# Design review of a nanobody against a CinA C-terminal domain protein

A glutamine on a helix near the target's N-terminus stood out at this site, surrounded in the starting model by serine, tyrosine and threonine hydroxyls from the binder. The target was the CinA C-terminal domain-containing protein of Paenalcaligenes hominis, possibly a single domain of it, and the binder was a nanobody. All structures and changes in binding described here were computed, and none was measured.

Target sequence: MSTQAQPLINRLFELKLTITTVESCTAGLVASLLSEHPKAGSLLESGLVTYTPESKMDLLGIHPGIFEKYNLTSEKVAHEMAVGAAKLTRATTVIATTGVLDDTAEPEIPAGTVCFAWLYKMGETKPKLFTRTHVFDGSEQDRCQQAALYALTLAAELYEQHVHSKDAKHS

Starting nanobody sequence: QVQLVESGGGLVQPRGSLRLSCAASGFTSSIPLMSWYRQAPGKEREMVSTIFFGDGATNYSDSVKGRFTISRDNAKNTVYLHMNSLKPEDTAVYYCNAITPDGSPWGQGTQVTVSS

Computed backbone of the complex, before any changes:
């Protein structure tokens, strides 16, 4: 598992990103993968695991009303997790994950659904924030692994295409 | 939607070789990462090899290092797995996977059987 991610982690390091993760369903796997870089102290700033709604409220300051209106597995909750964690970190980048990895499905939330947020701090301007939802196939282990790889892959892709691109600076 | 189609599986003798192909179609942007996985009967699906779009960096599980090579033909959007020095333990259904902005699709799988 760890060897699969090494080139991706090297890419994030070369982009000069510093990363804080705030994870629910992936339970620290995103942070664990980042920590395997030889220079992890320059890449991974912190990892937070907020598995329950109460921990999201207590640690991230997410308003309880969010959980009254939105499922825990939603882009809105992922968004709020990223915003909450961003207030706690000096990292340039926050990656948030929340979802359902086991076979327990809800009518509107298929099993294997994970919602993501990526937040990039932009100095004095508003941060850029992106959200995505994807349904992962396979076992619970497959889903967790794929979700973590997806989170890290898109962290690099979104940064290069929409944050650091010369075209993005002029649009 | 992104679709992945594997081919090239079959029956082979120990120490033999096979080349698997995975053709990708239906994507709207470049595919950042493609991987080969395998699943032997009664076991979890496991990573075999990964190739990254940008610098073409590759990664391999310990069980296949030195024997398998992953490569990509960007013009054809096809990834290959060159398998050499095959062992009975390599018997599995081999799956192609991609990580794209639109999801993480899997192919249908191709059977590789190494006679014991």
């Amino acid at each position: 598992m760890s060897t699969q991610a090494q080139p991706l982690i090297n890419r994030l390091f070369e982009l000069k990103l510093t990363i804080t993760t705030v994870e629910s369903c992936t339970a620290g796997l995103v942070a664990s993968l980042l920590s395997e870089h030889p220079k992890a102290g320059s890449l991974l700033e912190s990892g937070l695991v907020t598995y329950t709604p109460e921990s999201k409220m207590d640690l991230l300051g997410i308003h309880p009303g969010i959980f009254e209106k939105y499922n825990l597995t939603s882009e809105k909750v992922a968004h709020e997790m990223a915003v909450g964690a961003a207030k706690l970190t000096r990292a340039t980048t926050v990656i948030a994950t929340t979802g359902v990895l086991d076979d327990t499905a809800e009518p509107e939330i298929p099993a294997g659904t994970v919602c993501f947020a990526w937040l990039y701090k932009m100095g004095e301007t508003k941060p850029k924030l992106f959200t995505r939802t994807h349904v992962f196939d396979g076992s619970e282990q497959d889903r967790c692994q794929q979700a973590a790889l997806y989170a890290l892959t898109l962290a690099a892709e979104l940064y290069e295409q929409h944050v650091h691109s010369k075209d993005a600076k002029h649009s | 939607q992104v679709q992945l189609v594997e081919s090239g599986g079959g029956l082979v003798q120990p120490r033999g070789s096979l080349r698997l192909s995975c053709a990708a179609s239906g994507f709207t942007s470049s595919i950042p990462l493609m991987s080969w996985y395998r699943q032997a009967p009664g076991k979890e699906r496991e990573m075999v090899s990964t190739i990254f779009f940008g610098d073409g960096a590759t990664n391999y599980s310990d069980s296949v290092k030195g024997r398998f090579t992953i490569s990509r033909d960007n013009a054809k959007n096809t990834v290959y797995l060159h398998m050499n020095s095959l062992k009975p333990e390599d018997t599995a259904v081999y799956y192609c996977n991609a990580i794209t902005p639109d999801g993480s699709p899997w192919g249908q799988g191709t059977q590789v059987t190494v006679s014991s």

Numbering is sequential along each chain and follows no antibody scheme. The glutamine was the target's Q4, hydrogen-bonded to the binder's S35, Y37 and T50. Nearby, CDR2 covered the target's P7 and L8, while CDR3 lay against the strand bearing H134 and F136 and the helix bearing Q146, Y150 and T153. Each trial was made on the best design so far, called the reference, and compared with it. All replacements were in the binder.

Trial 1. S104K sent computed binding sharply down. In CDR3, the serine had rested against the target's F136 and hydrogen-bonded to its Q146. The lysine variant could not be placed reliably, so its contacts were unknown, but a long, charged chain probably suited this spot less than a compact hydroxyl did.

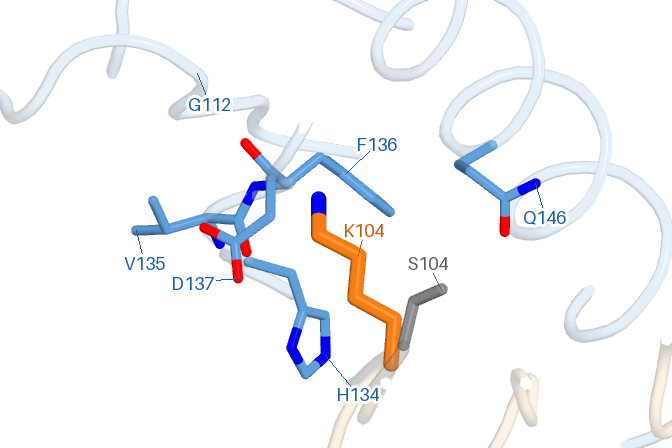
S104K is laid onto the reference pose near target H134, F136 and Q146, with the old side chain gray, the new one orange and target residues blue. Throughout, dashed lines are the polar contacts of just the one model drawn; the discussion ignores those that don't recur across predictions.

Trial 2. The predicted effect of A57M was strongly negative. This CDR2 alanine had sat against the ring of the target's P7, and with methionine no dependable pose emerged. Both side chains are nonpolar, which suggested that the difficulty was size, with little room for more than a methyl group.

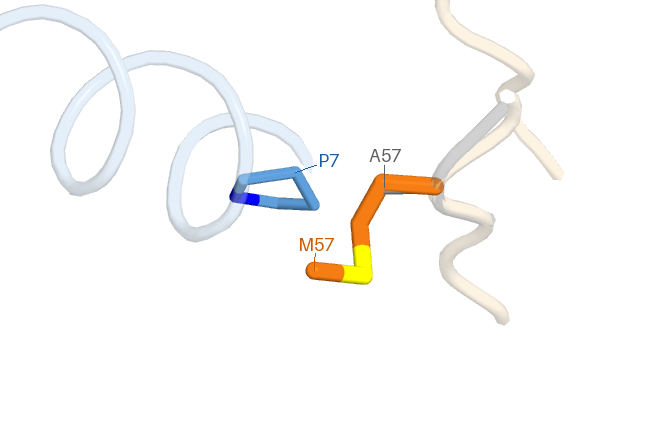
A57M is shown on the reference pose beside target P7.

Trial 3. With P101F, the modelled interface deteriorated badly. The CDR3 proline had touched the target's L154 while its backbone hydrogen-bonded to H134 and Y150. The variant's position on the target was uncertain. A bulky aromatic ring may have been hard to accommodate without pulling that backbone away from its partners.

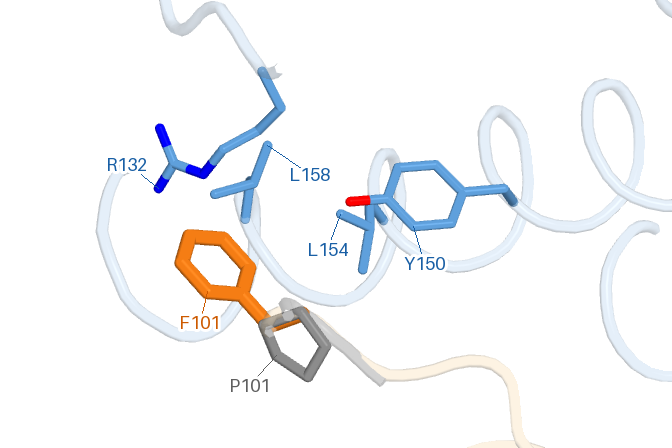
P101F is shown with target R132, Y150, L154 and L158.

Trial 4. I99V lowered computed binding by a wide margin. Isoleucine in CDR3 had packed against the target's Y150 and T153, whereas valine yielded no trustworthy pose. Valine keeps the branching and nonpolar character but is a carbon shorter, so the extra reach toward the helix probably mattered.

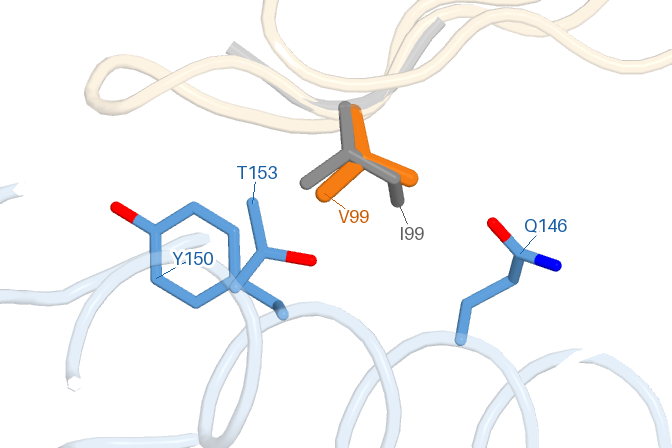
I99V is overlaid on the reference pose near target Q146, Y150 and T153.

Trial 5. P32R+P101S+S104L left computed binding about level, and the starting design remained the reference. In CDR1, arginine kept proline's contact with the target's T153 and formed a salt bridge with E157. The binder's S101 retained the backbone bond to target H134 but lost the contacts with Y150 and L154. Leucine at 104 exchanged serine's contacts for packing on target Q4, Q145, Q146 and L149. Because the nanobody adopted a different pose, the tie said little about how each replacement would have fared in the original one.

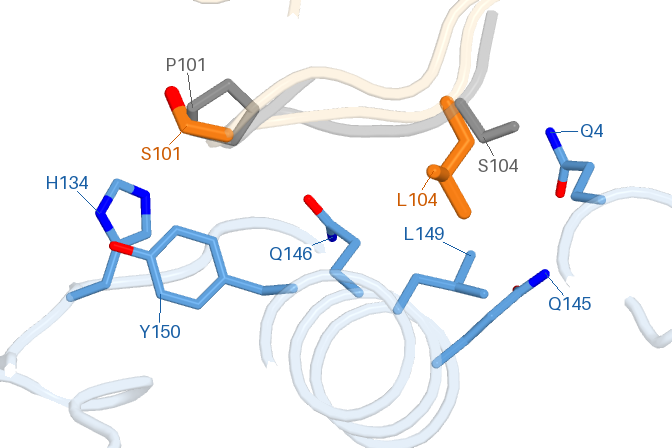
S104L and P101S appear near target Q4, H134, Q146 and L149, with the old binder laid onto the new pose.

Trial 6. G103H had a large negative predicted effect. The CDR3 glycine had only grazed the target's H134 and Y150, and the histidine variant had no reliable placement. Such light contacts did not explain the loss. The loop may have needed glycine's backbone freedom, or lacked space for a side chain.

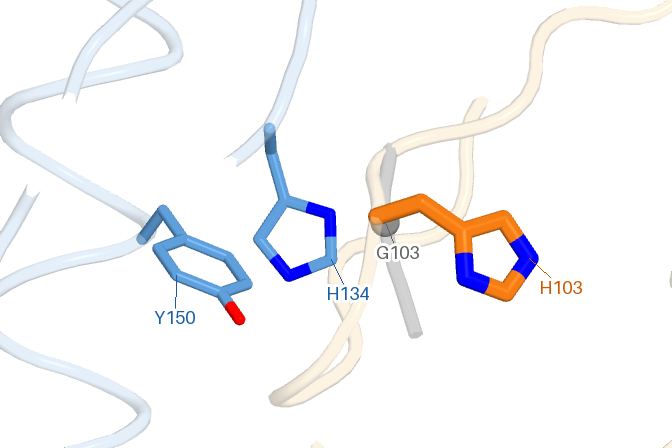
G103H is drawn on the reference pose with target H134 and Y150.

Trial 7. G54K+P101E improved the modelled interface and became the reference. The CDR2 glycine had made no lasting contact, whereas lysine formed a salt bridge with the target's E160 and lay against R11, despite their shared positive charge. Glutamate at 101 preserved the backbone bonds to target H134 and Y150 and the packing on L154. It added a hydrogen bond to Q161, though it also approached the like-charged E157. The new polar contacts plausibly outweighed the repulsions, but neither replacement could be credited alone.

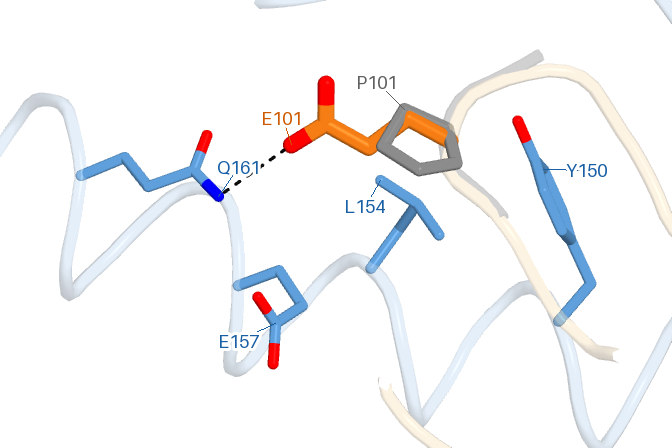
P101E is shown among target Y150, L154, E157 and Q161.

Trial 8. After F52Y+N59Y+S104F, computed binding fell steeply. At 52, phenylalanine had covered the target's P7 and L8, while tyrosine lay on P7 and R11 and bonded to the P7 backbone. At 59, tyrosine touched target N10 in place of asparagine's packing and its bonds to the backbone of T3 and Q4. The binder's F104 packed on target Q146, L149 and Y150 but could not supply serine's hydrogen bond. The pose shifted, and the binder's S35 and Y37 released target Q4, suggesting that the added bulk had collectively displaced the nanobody.

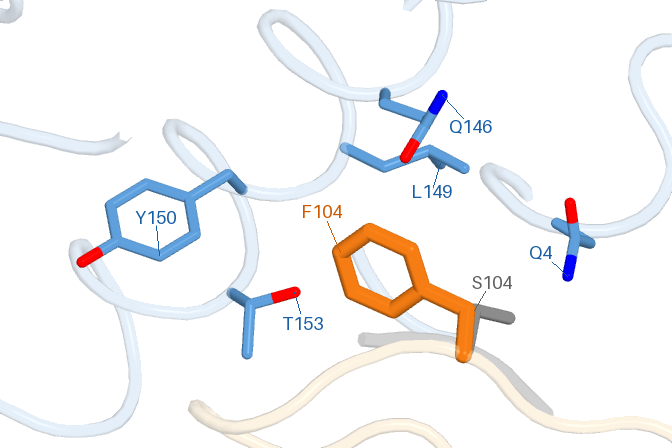
S104F appears near target Q146, L149 and Y150, with the old binder laid onto the new pose.

Trial 9. The predicted effect of G103L+S104G was heavily negative, and no convincing pose was found. The pair put a branched side chain where glycine had skimmed the target's H134 and Y150, and removed the serine that had met F136 and Q146. Either change could have unsettled CDR3, and their effects could not be separated.

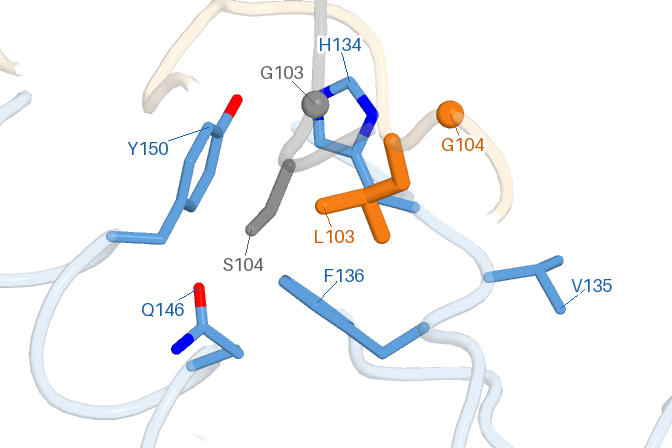
G103L+S104G is laid onto the reference pose beside target H134, F136, Q146 and Y150.

Trial 10. S104R drove computed binding far down. Serine's fit against the target's F136 and Q146 gave way to a complex that could not be modelled with confidence. Although the target's acidic D142 was nearby, arginine fared as lysine had, strengthening the inference that a long cation did not suit this position.

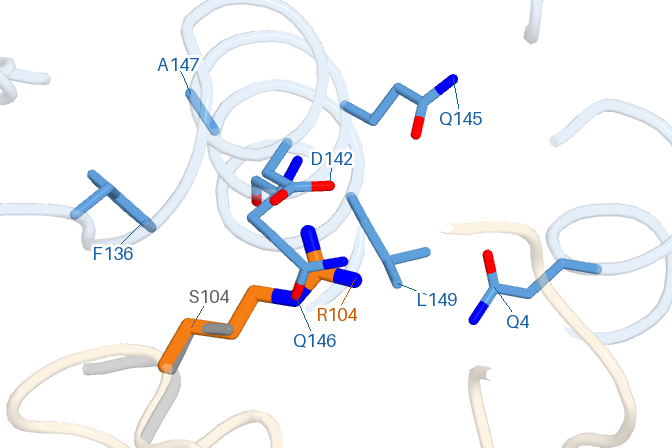
S104R is shown on the reference pose with target F136, D142, Q145 and Q146.

Trial 11. S35Q made the modelled interface deteriorate markedly. The CDR1 serine had hydrogen-bonded to the target's Q4, while glutamine merely brushed Q146 and L149. The bonds from binder T50 to target Q4 and from binder S104 to target Q146 also disappeared, although S104 gained contact with H134. Glutamine was probably too long to serve the same partner and disturbed its neighbours.

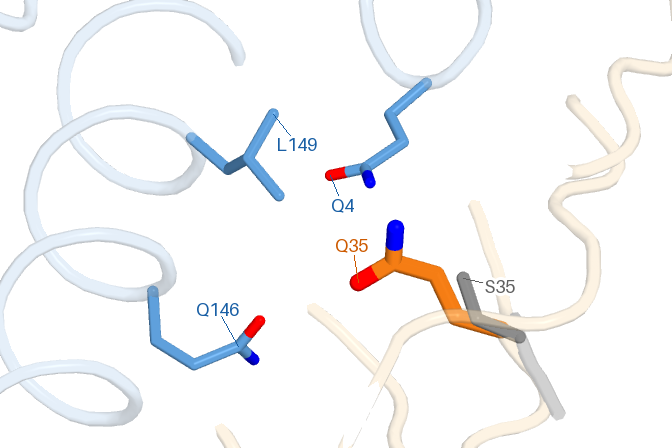
S35Q is shown with target Q4, Q146 and L149.

Trial 12. For S35T, the predicted effect was roughly neutral, and serine was retained. Threonine preserved the hydrogen bond to the target's Q4, and elsewhere the binder's E101 gained a salt bridge to target R132 without evident net benefit. Set beside the glutamine result, this suggested that a hydroxyl close to the backbone suited position 35, and that polarity alone was insufficient.

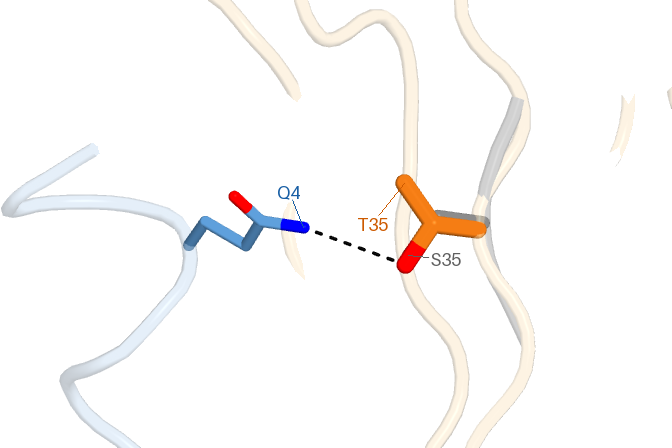
S35T is shown next to target Q4.

Trial 13. With T28V+F52Y+F53L, computed binding went up, and all three replacements entered the reference. Positions 28 and 53 had no persistent target contact before or after. The ring at 52 moved from the target's P7 and L8 to L8 and R11, and its new hydroxyl bonded to E157. The binder's L33 gained packing on target L8 and its K54 a salt bridge to E157, while its D55 came near the like-charged target E14. The bonds from binder S35, Y37 and T50 to target Q4 were lost, so other contacts could apparently compensate for them. Tyrosine was the visible change at the interface, but it was never tested alone and had also been part of the unfavorable trial 8.

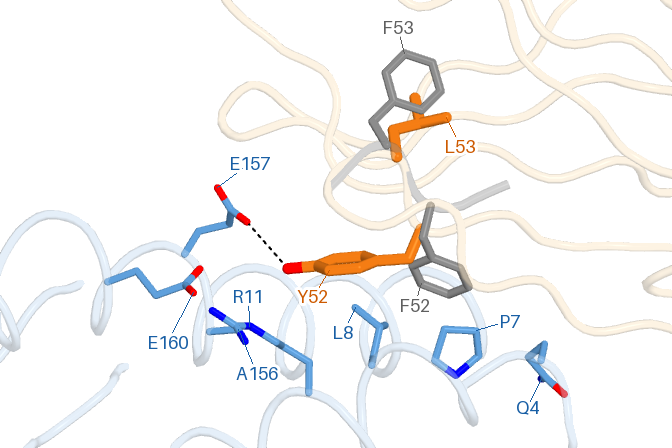
F52Y and F53L are shown with target P7, L8, R11 and E157.

Trial 14. Y52Q+N59T+E101T caused a severe deterioration of the modelled interface. Glutamine at 52 touched the target's P7 and bonded to its backbone, giving up tyrosine's contacts with L8, R11 and E157. Threonine at 59 still lay against target T3 and P7 but no longer hydrogen-bonded to T3. Threonine at 101 kept the backbone bond to target Y150 while losing H134 and L154, and the binder's K54 lost its bridge to E157. The cost seemed to be spread over both CDR2 and CDR3.

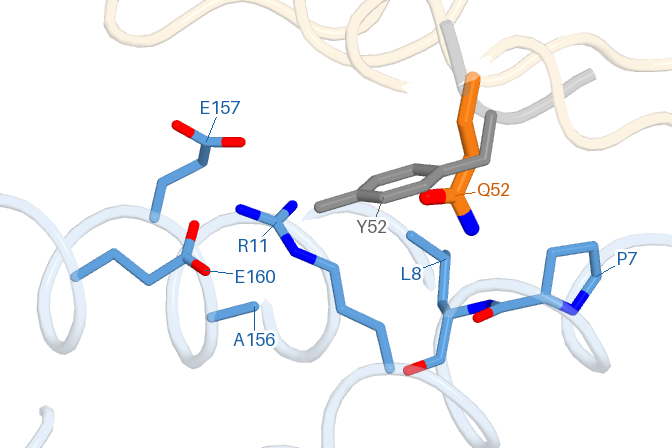
Y52Q is shown near target P7, L8, R11 and E157.

Trial 15. T58S+I99D brought computed binding down drastically and left the pose unresolved. The binder's T58 had made only glancing contact with target P7, whereas I99 had been seated against L149, Y150 and T153. Burying a carboxylate on that largely nonpolar patch was the likelier cause, though the pairing prevented a firm assignment.

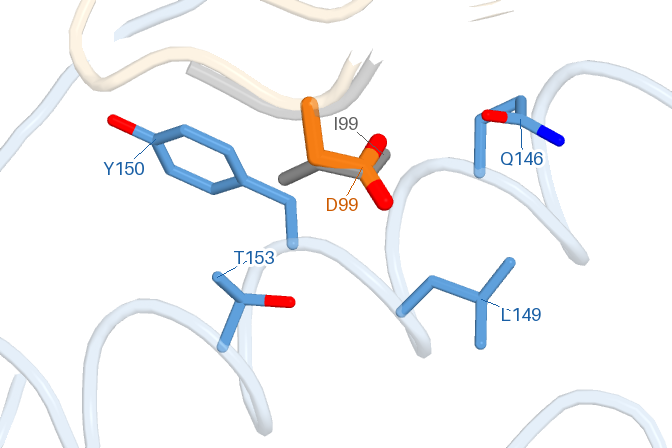
I99D is overlaid on the reference pose with target L149, Y150 and T153.

Trial 16. P32F had a positive predicted effect and was carried into the reference. Phenylalanine kept proline's contacts with the target's T153 and E157 and extended to L154, covering more nonpolar helix surface. The binder's S35, Y37 and T50 regained their bonds to target Q4. In exchange, binder L33 left target L8, and binder Y52 left R11 and E157. The gain belonged to this single replacement, though it could have arisen from the ring's own packing, the restored bonds or both.

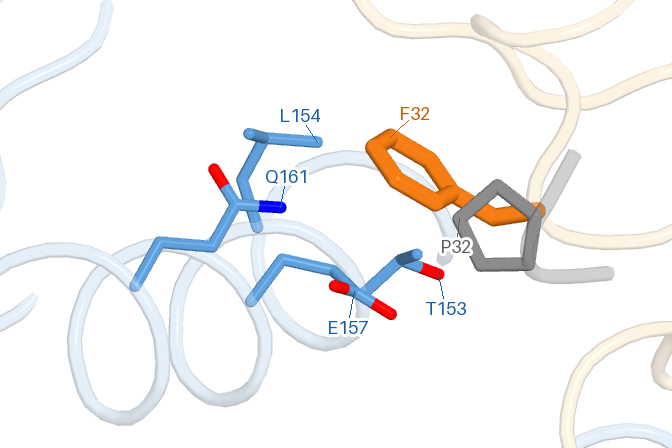
P32F is shown against target T153, L154, E157 and Q161.

Trial 17. On introducing I99F, the modelled interface deteriorated greatly. Phenylalanine touched the target's L149, Y150 and T153, as isoleucine had, and also reached Q146. New backbone bonds joined binder Y60 to target T3 and binder T100 to target Y150. However, the binder's N97 lost its bond to Q146, its D102 the backbone bond to H134, and its E44 the packing on Q141. The larger ring probably crowded out neighbouring interactions worth more than those it added.

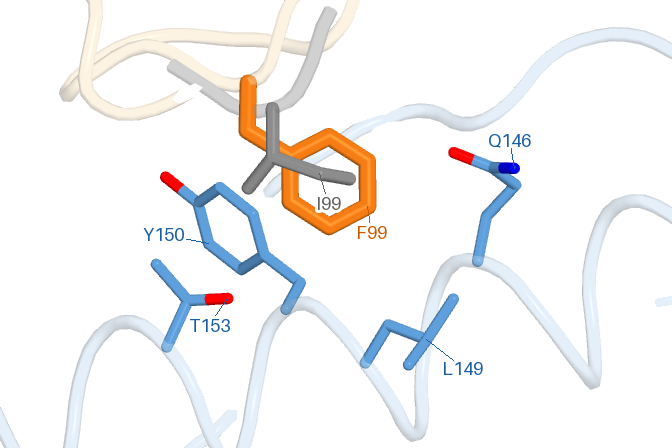
I99F is shown with target Q146, L149, Y150 and T153.

Trial 18. Y52I+G103Y took computed binding a long way down. Isoleucine still covered the target's P7 and L8 but lacked the hydroxyl for tyrosine's bond to the Q4 backbone. Where glycine had scarcely touched, the binder's Y103 made a backbone bond to target H134. Binder S104 switched its hydrogen bond from target Q146 to H134, and W106 gained one to the target's D137 backbone. Meanwhile, binder E44 and T50 lost their bonds to target S139 and Q4, respectively. The rearrangement appeared to be a poor exchange, and either replacement could have caused it.

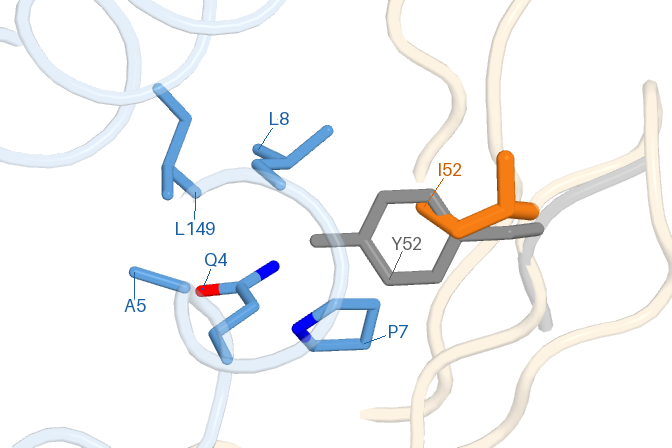
Y52I is shown beside target Q4, P7 and L8.

The best design was the reference established in trial 16, carrying T28V+P32F+F52Y+F53L+G54K+P101E. Its computed binding was far above that of the start, and its interface was predicted with confidence.

Final nanobody sequence: QVQLVESGGGLVQPRGSLRLSCAASGFVSSIFLMSWYRQAPGKEREMVSTIYLKDGATNYSDSVKGRFTISRDNAKNTVYLHMNSLKPEDTAVYYCNAITEDGSPWGQGTQVTVSS

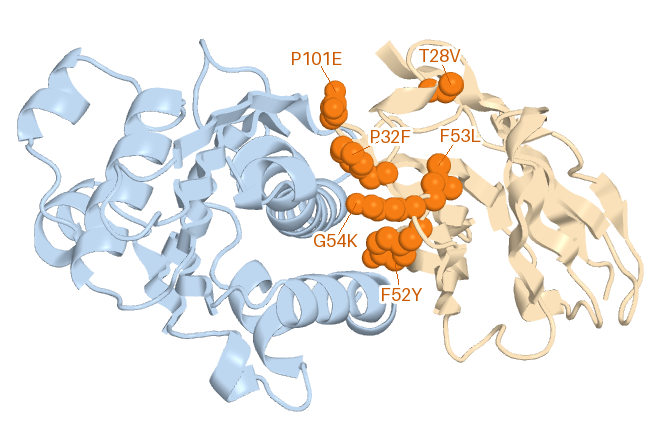
The whole final complex is shown with the target pale blue, the binder pale orange and the side chains that differ from the start as orange spheres.

The predictions favored a binder that covered the target's L149, Y150, T153 and L154 with nonpolar side chains of well-matched size. Phenylalanine at binder position 32 was the only individually demonstrated gain, while isoleucine at 99 was preferred to both a smaller and a larger residue. Around the target's Q4, they favored a short hydroxyl side chain at binder position 35, accompanied by Y37, M47 and T50. In CDR2, the preferred design placed an aromatic ring at 52 over target P7 and L8, alanine at 57, asparagine at 59 by the target's T3 backbone, and lysine at 54 within reach of target E160. The evidence for 52, 54 and 59 came only from combined replacements.

In CDR3, the predictions favored keeping the backbone of 101 and 102 against target H134, with 101 also bonded to Y150, along with glycine at 103 and serine at 104 facing target F136 and Q146. The binder's N97 and framework E44, R45 and W106 met the target's stretch from S139 to Q146 but were never varied. The changes they counted against were a long side chain at 35 or 57, phenylalanine at 99 or 101, bulk at 103, a long cation at 104 and, less certainly, a negative charge at 99.